Designing a minibinder against Csm2

A phenylalanine, set in a helix among many charged and polar neighbors, is the most distinctive residue of this site on Csm2, a CRISPR system Cms protein from Megasphaera. The binder is a 65-residue minibinder that meets it with two helices.

Target sequence: MKDIAREAESVILQLKAENRGKWRLQTNQLRKFLTAVNSLTNHVNVYKAKHPQATELPEELVGEVQFLKVKAAYQAGRFPDVRKFMDACKMEKSITEIGTSIEKYEEFSRYMEALVAYHKYHEGDN

Starting binder sequence: QSDEEVRQIFISARISLFRAYDEYIEENGESMSEEEKEEAEAILDDLMAGLEATYIAWARARRQQ

This is the structural model for those sequences.
Amino acid sequence: MKDIAREAESVILQLKAENRGKWRLQTNQLRKFLTAVNSLTNHVNVYKAKHPQATELPEELVGEVQFLKVKAAYQAGRFPDVRKFMDACKMEKSITEIGTSIEKYEEFSRYMEALVAYHKYHEGDN
Amino acid sequence: QSDEEVRQIFISARISLFRAYDEYIEENGESMSEEEKEEAEAILDDLMAGLEATYIAWARARRQQ
């Protein structure tokens, strides 16, 4: 089993520690990116249901994976706290490493879920 | 010149939407209420989703021919 949850929590704690509470990522600042990831995950799940032996994404979904880098860069350019988040979790590298692999995409999706969950967990300490 | 050219057209269109939105907010944002900003963002989201859906539908149809 991969320790994706431990890695995701480590990233969140690192961001909070290094910025001494000045890092204040708001969920709505990532909304477009998170929506795009959720939509893409649904498309991958539909594709897998129709092609249960596939290990590779079809070309149109590979294209959408590559466009996630554009969406990530766009949000990072607009919001400094988003940029710090994307840098800390190595988002561009993580997306690049998906390539055409369904398995790698699924790992990425779980990592994203863990990042969001731990961000919410530590932000909601009140 | 074919499928790759179509893909690049959709990529360019989506990037242009991001740019147009930023320019609109830069020019008008100080005079906009939060409700107006949310409406403008919703329009951008709808247009972006439409382009994404259209490209995926086109690519799927091409693959099944």
């Amino acid at each position: 089993m991969k320790d994706i949850a431990r890695e995701a929590e480590s990233v969140i704690l690192q961001l909070k520690a290094e910025n001494r509470g000045k890092w204040r990522l708001q969920t709505n600042q990532l909304r477009k990116f998170l929506t795009a990831v959720n939509s893409l995950t649904n498309h991958v799940n539909v594709y897998k249901a129709k092609h249960p032996q596939a290990t590779e994404l079809p070309e149109e979904l590979v294209g959408e994976v590559q466009f996630l880098k554009v969406k990530a860069a766009y949000q990072a350019g607009r919001f400094p706290d988003v940029r710090k988040f994307m840098d800390a979790c190595k988002m561009e590298k993580s997306i690049t490493e998906i390539g055409t692999s369904i398995e790698k995409y699924e790992e990425f999706s779980r990592y994203m879920e863990a990042l969001v969950a731990y961000h919410k967990y530590h932000e909601g300490d009140n | 010149q074919s499928d790759e050219e179509v893909r690049q057209i959709f990529i360019s269109a989506r990037i242009s939407l991001f740019r147009a939105y930023d320019e609109y907010i830069e020019e008008n944002g100080e005079s906009m209420s939060e409700e107006e900003k949310e409406e403008a963002e919703a329009i951008l989201d709808d247009l972006m989703a439409g382009l994404e859906a259209t490209y995926i539908a086109w690519a799927r149809a091409r693959r099944q021919q």

All structures and outcomes here come from computational predictions assessed at the interface, and none is measured. Each variant makes one edit to the binder and is compared with the running best, initially the starting design.

1. What happens on changing isoleucine 56 to glutamine? Result: The modelled interaction gets weaker, and the edit is dropped. Ile56, in the binder's second helix, rests against the target's His43 and Glu64. With glutamine the complex cannot be placed reliably, so its new contacts are unknown. A polar amide may be a poor substitute for a branched hydrocarbon here.

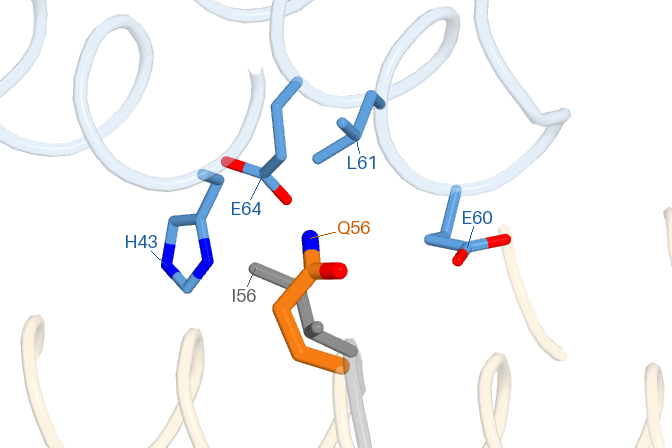
Isoleucine 56 to glutamine, overlaid on the earlier design's pose near His43, Glu60, Leu61 and Glu64, with the old side chain gray, the new one orange and target residues blue. Only one of the repeated predictions is pictured each time, with dashes for its possible hydrogen bonds; the text follows the consensus of the predictions, so the two can differ.

2. How does the binder respond to changing phenylalanine 18 to tyrosine? Result: The edit is predicted to be advantageous and joins the running best. In the first helix, Phe18 touches the target's Phe67, Lys71 and Tyr74. Tyrosine keeps both aromatic partners and trades Lys71 for Val70, while the binder's Asp22 loses its salt bridge to Arg78. The shifted ring may fit better, although the contacts do not clearly explain the gain.

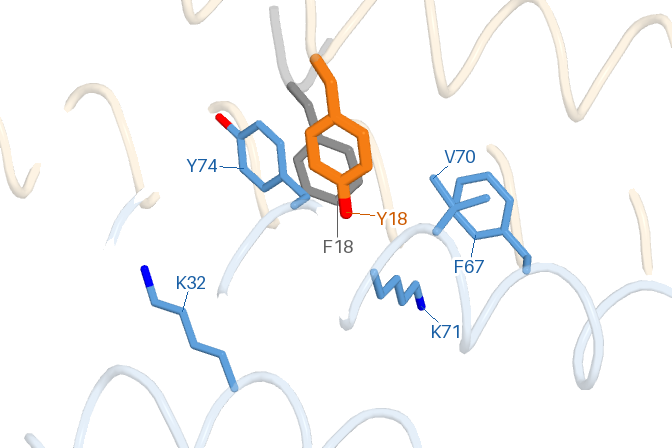
Phenylalanine 18 to tyrosine, with the target's Lys32, Phe67, Val70, Lys71 and Tyr74.

3. What follows from changing arginine 14 to glutamine? Result: The modelled interaction gets much stronger, and the edit is kept. Arg14, in the first helix, lies against the target's Phe67 and forms a salt bridge with Glu64, but also brings its positive charge close to Lys71. Neutral glutamine stays on Phe67, hydrogen-bonds to that residue's backbone and reaches Val70. The binder's Tyr18 leaves Phe67 as Phe10 arrives, and its Arg7 and Ile11 settle against the target's Gln66. Relief from repulsion, together with this repacking, probably outweighs the lost salt bridge.

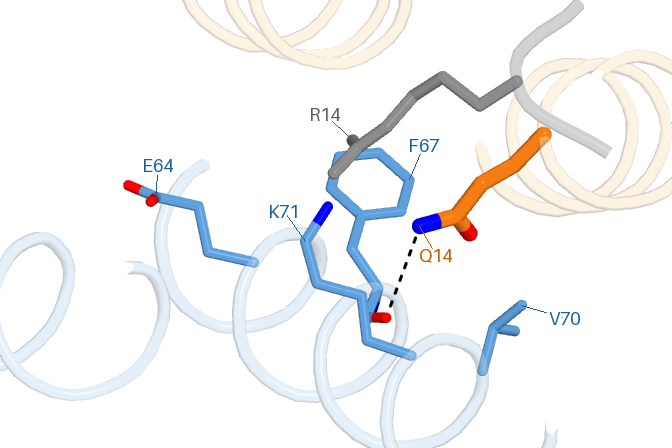
Arginine 14 to glutamine, with the target's Glu64, Phe67, Val70 and Lys71.

4. What is the effect of changing tyrosine 55 to leucine? Result: This is predicted to be severely damaging, so tyrosine stays. From the second helix, Tyr55 contacts the target's Glu59 and Phe67 and hydrogen-bonds to Glu59. Leucine touches Gly63 and Phe67 but cannot make that bond. The binder's Leu51 gains contact with Phe67, while its Arg7 loses hold of Gly63 and Gln66. Hydrophobic bulk alone seems insufficient here.

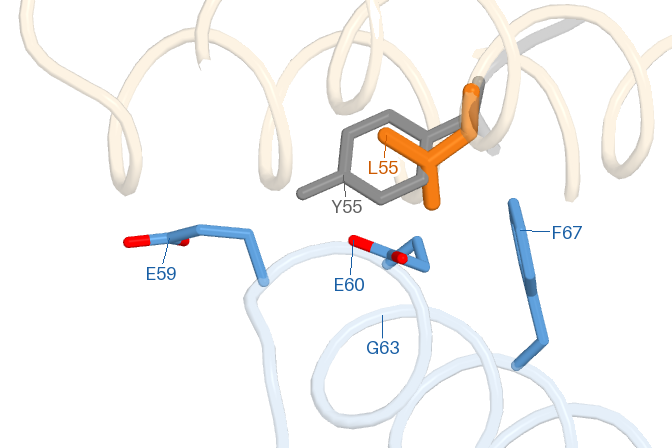
Tyrosine 55 to leucine, with the target's Glu59, Glu60, Gly63 and Phe67.

5. What about changing leucine 44 to phenylalanine? Result: The modelled interaction is essentially unchanged, as is the running best. Leu44, in the second helix, only grazes the target's Tyr74, and the larger ring finds no lasting partner. The binder's Asp22 regains its salt bridge to Arg78 without evident benefit.

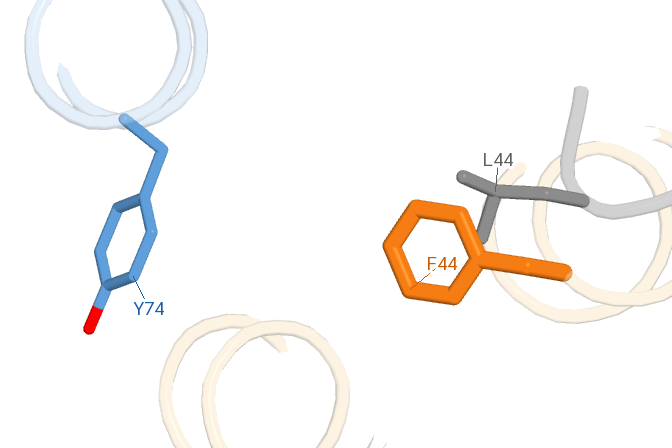
Leucine 44 to phenylalanine, with the target's Tyr74.

6. How does changing glutamate 52 to threonine play out? Result: A weaker modelled interaction leaves glutamate in place. Glu52, in the second helix, lies against the target's Phe67 and pairs with Lys71. Short, neutral threonine keeps only the Phe67 contact. The binder's Gln14 also loses its backbone hydrogen bond and Val70 contact, while Asp22 gives up packing against Tyr74 and bridges to Arg78. The missing charge partner for Lys71 is a likely cause.

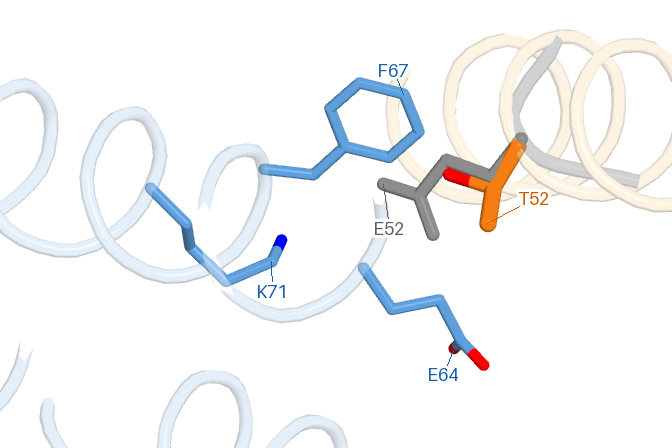
Glutamate 52 to threonine, with the target's Glu64, Phe67 and Lys71.

7. What comes of changing tyrosine 21 to glutamine? Result: The edit is predicted to be damaging and is set aside. Tyr21, in the first helix, brushes the target's Tyr74 and Arg78, whereas glutamine brushes only Tyr74. The binder's Tyr18 gains a contact with Lys71. Such small differences do not explain the outcome.

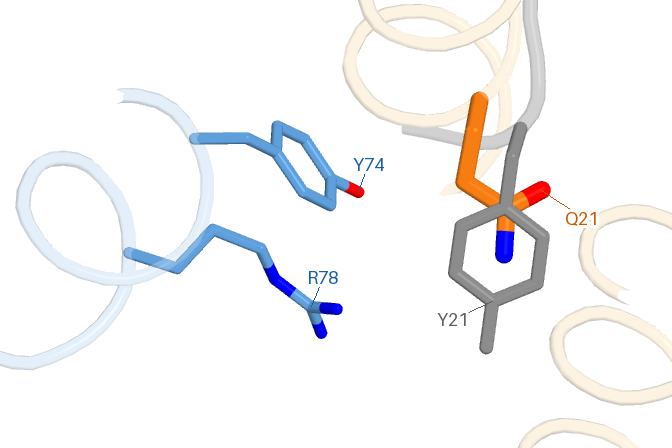
Tyrosine 21 to glutamine, with the target's Tyr74 and Arg78.

8. What happens on changing tyrosine 55 to aspartate? Result: The modelled interaction gets much weaker, and the variant is discarded. Tyrosine spans the target's Glu59 and Phe67, but the aspartate variant yields no trustworthy arrangement to compare. Plausibly, the edit both removes a broad packing surface and puts negative charge near the target's Glu59 and Glu60.

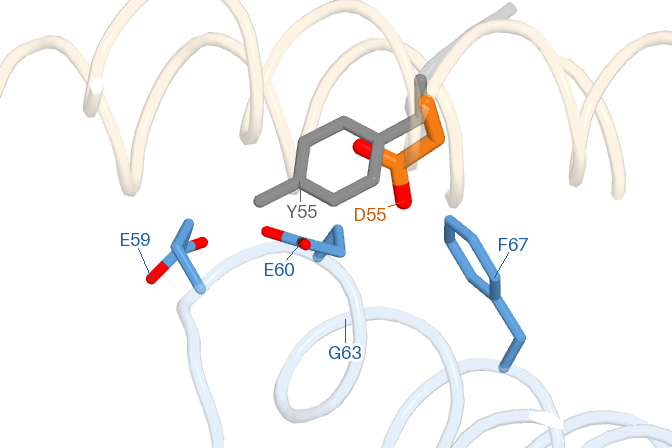
Tyrosine 55 to aspartate, overlaid on the earlier design's pose near the target's Glu59, Glu60, Gly63 and Phe67.

9. What is the effect of changing isoleucine 11 to valine? Result: Valine is predicted to be tolerated, though it is not adopted. Ile11, in the first helix, touches the target's Gln66, Phe67 and Val70. Valine, one carbon smaller, retains only Phe67, which suggests that the other two contacts add little.

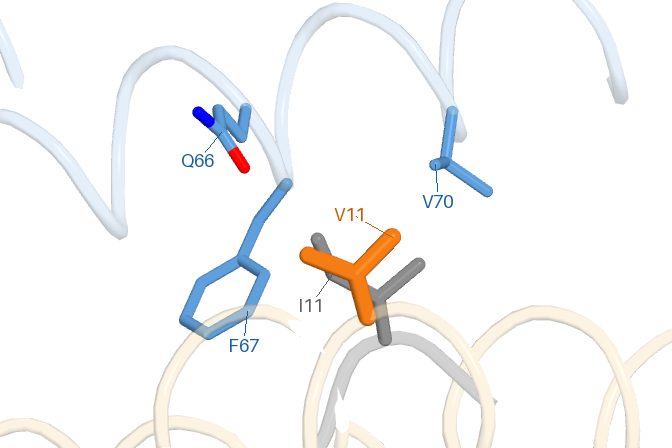
Isoleucine 11 to valine, with the target's Gln66, Phe67 and Val70.

10. How does the binder respond to changing aspartate 3 to glycine? Result: The modelled interaction gets stronger, making this the running best. Asp3, at the start of the first helix, presses its negative charge against the target's Glu59. Glycine has no side chain and hardly meets that residue. The binder's Tyr55 now hydrogen-bonds to the Glu59 backbone and gains contacts with Glu60 and Gly63. Removing the repulsion probably more than repays three losses: the hydrogen bond from the binder's Arg7 to Gln66, Ile11's contact with Gln66, and Gln14's bond to the Phe67 backbone.

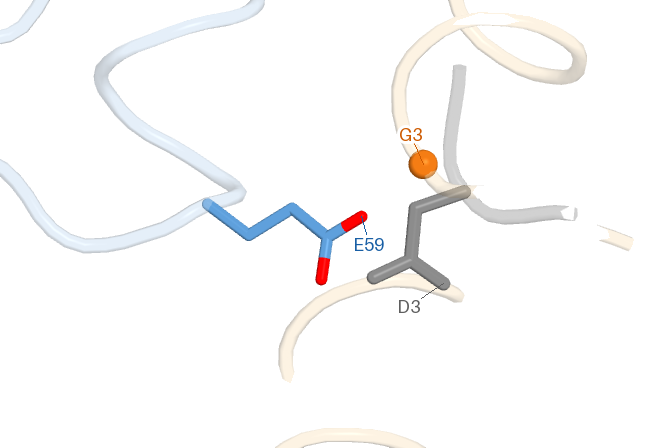
Aspartate 3 to glycine, with the target's Glu59.

11. What follows from changing isoleucine 56 to valine? Result: The modelled interaction holds steady, and isoleucine remains. Ile56 now lies against the target's Glu60 and Glu64, and valine keeps only Glu60. Taken with the glutamine variant, this suggests that a branched, nonpolar side chain matters more than its exact length.

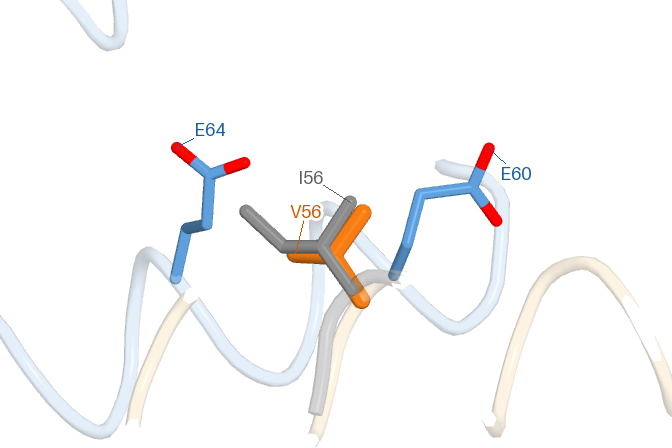
Isoleucine 56 to valine, with the target's Glu60 and Glu64.

12. What about changing tyrosine 55 to histidine? Result: Histidine is predicted to be damaging and is not carried forward. Tyrosine hydrogen-bonds to the target's Glu59 backbone and covers Glu60, Gly63 and Phe67, while the smaller ring touches only Phe67. The binder's Arg62 loses its salt bridge to Glu59, although Ile11 recovers contact with Gln66. Histidine apparently lacks the reach this position needs.

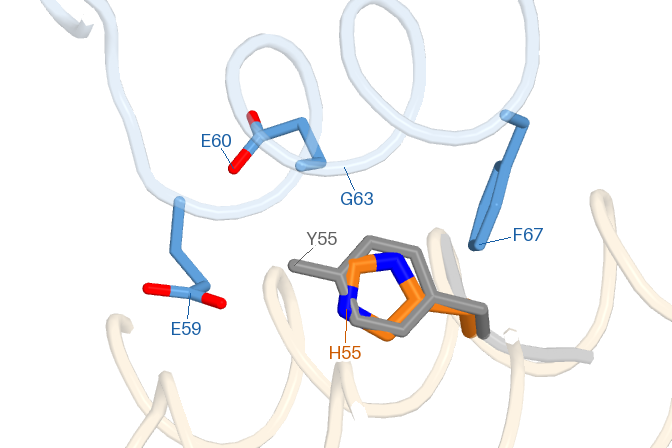
Tyrosine 55 to histidine, with the target's Glu59, Glu60, Gly63 and Phe67.

13. What comes of changing threonine 54 to serine? Result: The edit is predicted to be tolerated, and the running best stands. Neither side chain at this second-helix position makes a consistent contact with the target, so losing a methyl group probably goes unnoticed at the interface.

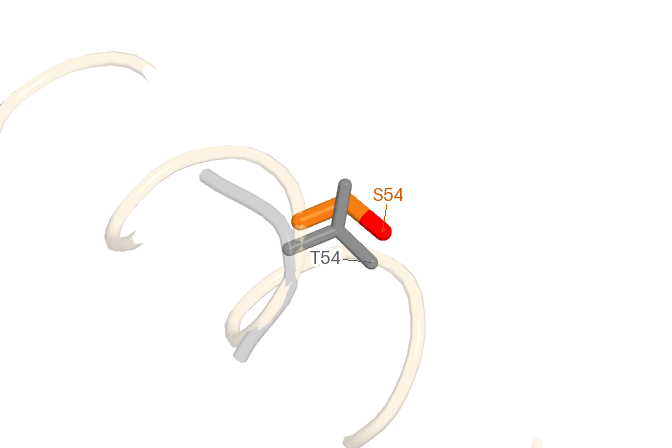
Threonine 54 to serine, with no target residue close enough to be drawn.

14. How does changing tyrosine 18 to valine play out? Result: The modelled interaction gets weaker, so Tyr18 is retained. Tyrosine touches the target's Val70 and Tyr74, but valine reaches only Tyr74. The binder's Asp22 also loses its hydrogen bond and packing with Tyr74. New contacts from the binder's Leu44 to Tyr74 and Arg7 to Gln66 evidently do not compensate. Since tyrosine outperforms both phenylalanine and valine, reaching Val70 may be what counts.

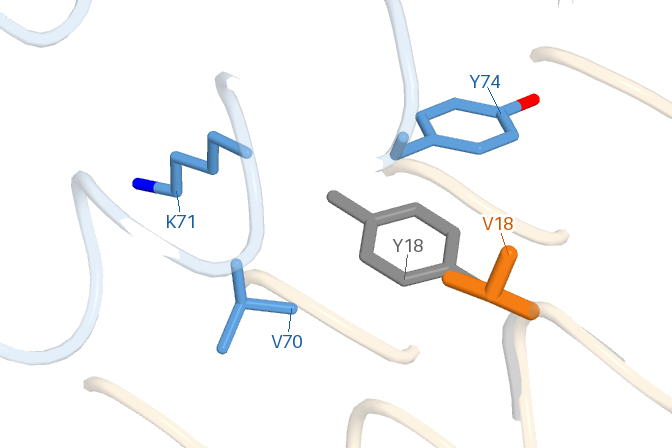
Tyrosine 18 to valine, with the target's Val70, Lys71 and Tyr74.

15. With Gly3 now in the binder, what happens on changing tyrosine 55 to aspartate? Result: The edit is again predicted to be severely damaging and is dropped. Of tyrosine's target partners, Glu59, Glu60, Gly63 and Phe67, aspartate keeps only Phe67. The binder's Arg7 swaps its Glu59 salt bridge for a backbone hydrogen bond and leaves Val62. Its Trp58 loses contact with Glu59, while its Gln8 gains a bond to Gln66. All three replacements at position 55 fare worse, which points to a need for tyrosine's long ring and hydroxyl together.

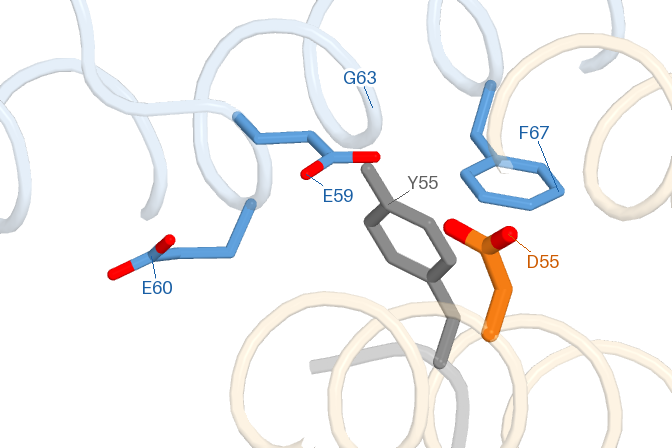
Tyrosine 55 to aspartate, with the target's Glu59, Glu60, Gly63 and Phe67.

16. What is the effect of changing arginine 62 to isoleucine? Result: The modelled interaction weakens, and arginine stays. Near the end of the second helix, Arg62 forms a salt bridge with the target's Glu59, whereas isoleucine makes no stable contact. The binder gains hydrogen bonds from Arg7 to Gln66 and from Tyr55 to Glu59, but these seem not to replace the charge pair.

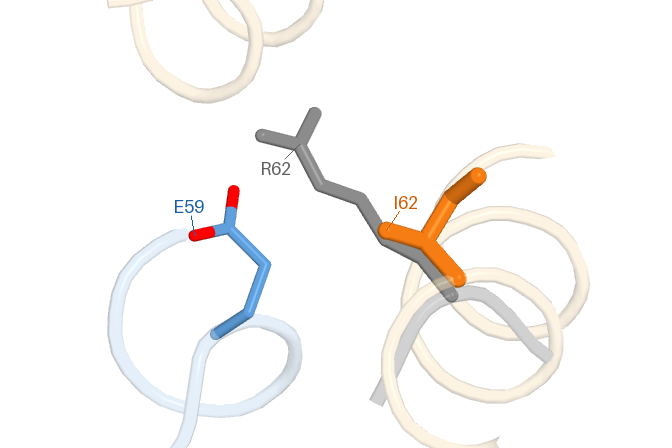
Arginine 62 to isoleucine, with the target's Glu59.

17. How does the binder respond to changing glutamine 14 to methionine? Result: The modelled interaction is about the same, so glutamine remains. Gln14 now touches only the target's Phe67. Methionine adds Val70 and Lys71, while the binder's Arg7 loses contact with Gln66. The similar showing of two neutral side chains suggests that the earlier gain here owes more to removing arginine than to glutamine's amide.

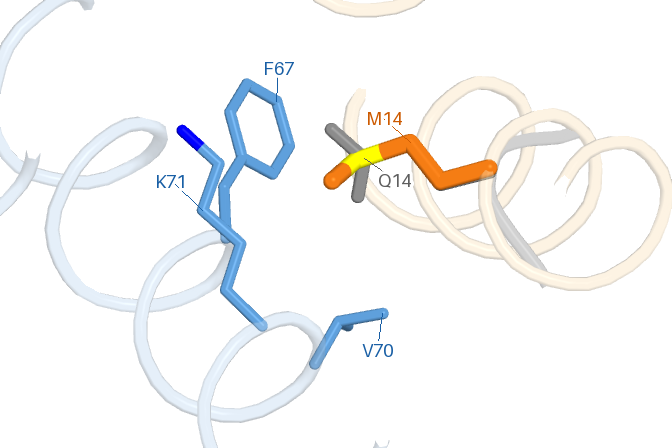
Glutamine 14 to methionine, with the target's Phe67, Val70 and Lys71.

The best design overall is variant 10, which combines phenylalanine 18 to tyrosine, arginine 14 to glutamine and aspartate 3 to glycine. Its modelled interaction is much stronger than the starting design's, and its interface is predicted with confidence.

Final binder sequence: QSGEEVRQIFISAQISLYRAYDEYIEENGESMSEEEKEEAEAILDDLMAGLEATYIAWARARRQQ

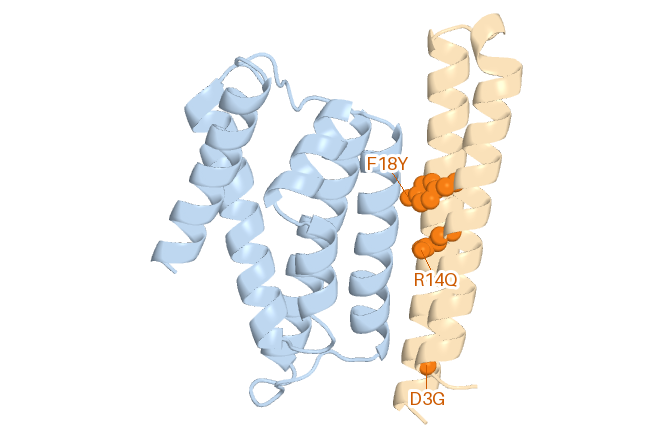
The whole final complex, with the target pale blue, the binder pale orange and side chains that differ from the start shown as orange spheres.

The predictions favor a binder that surrounds the target's Phe67, here with Phe10, Ile11, Gln14, Glu52 and Tyr55. Binder position 55 is the most demanding of those tested, preferring a tyrosine that stretches from Phe67 to the Glu59 backbone. Position 18 does best with tyrosine across the target's Val70 and Tyr74, and tyrosine is also preferred to glutamine at 21, for unclear reasons. Position 14 suits a neutral side chain such as glutamine or methionine, while 11 and 56 accept either isoleucine or valine.

The predictions also favor matching the surrounding charges, with glutamate at binder position 52 for the target's Lys71 and arginine at 62 for Glu59. The binder's Arg7, Arg60 and Arg63 also pair with Glu59 or Glu60, and its Glu41 and Asp45 with Lys32, though none of these is tested by an edit. The choices to avoid are aspartate at 3 or 55 beside the target's glutamates, arginine at 14 beside Lys71, glutamine at 56, and smaller side chains at 18 or 55.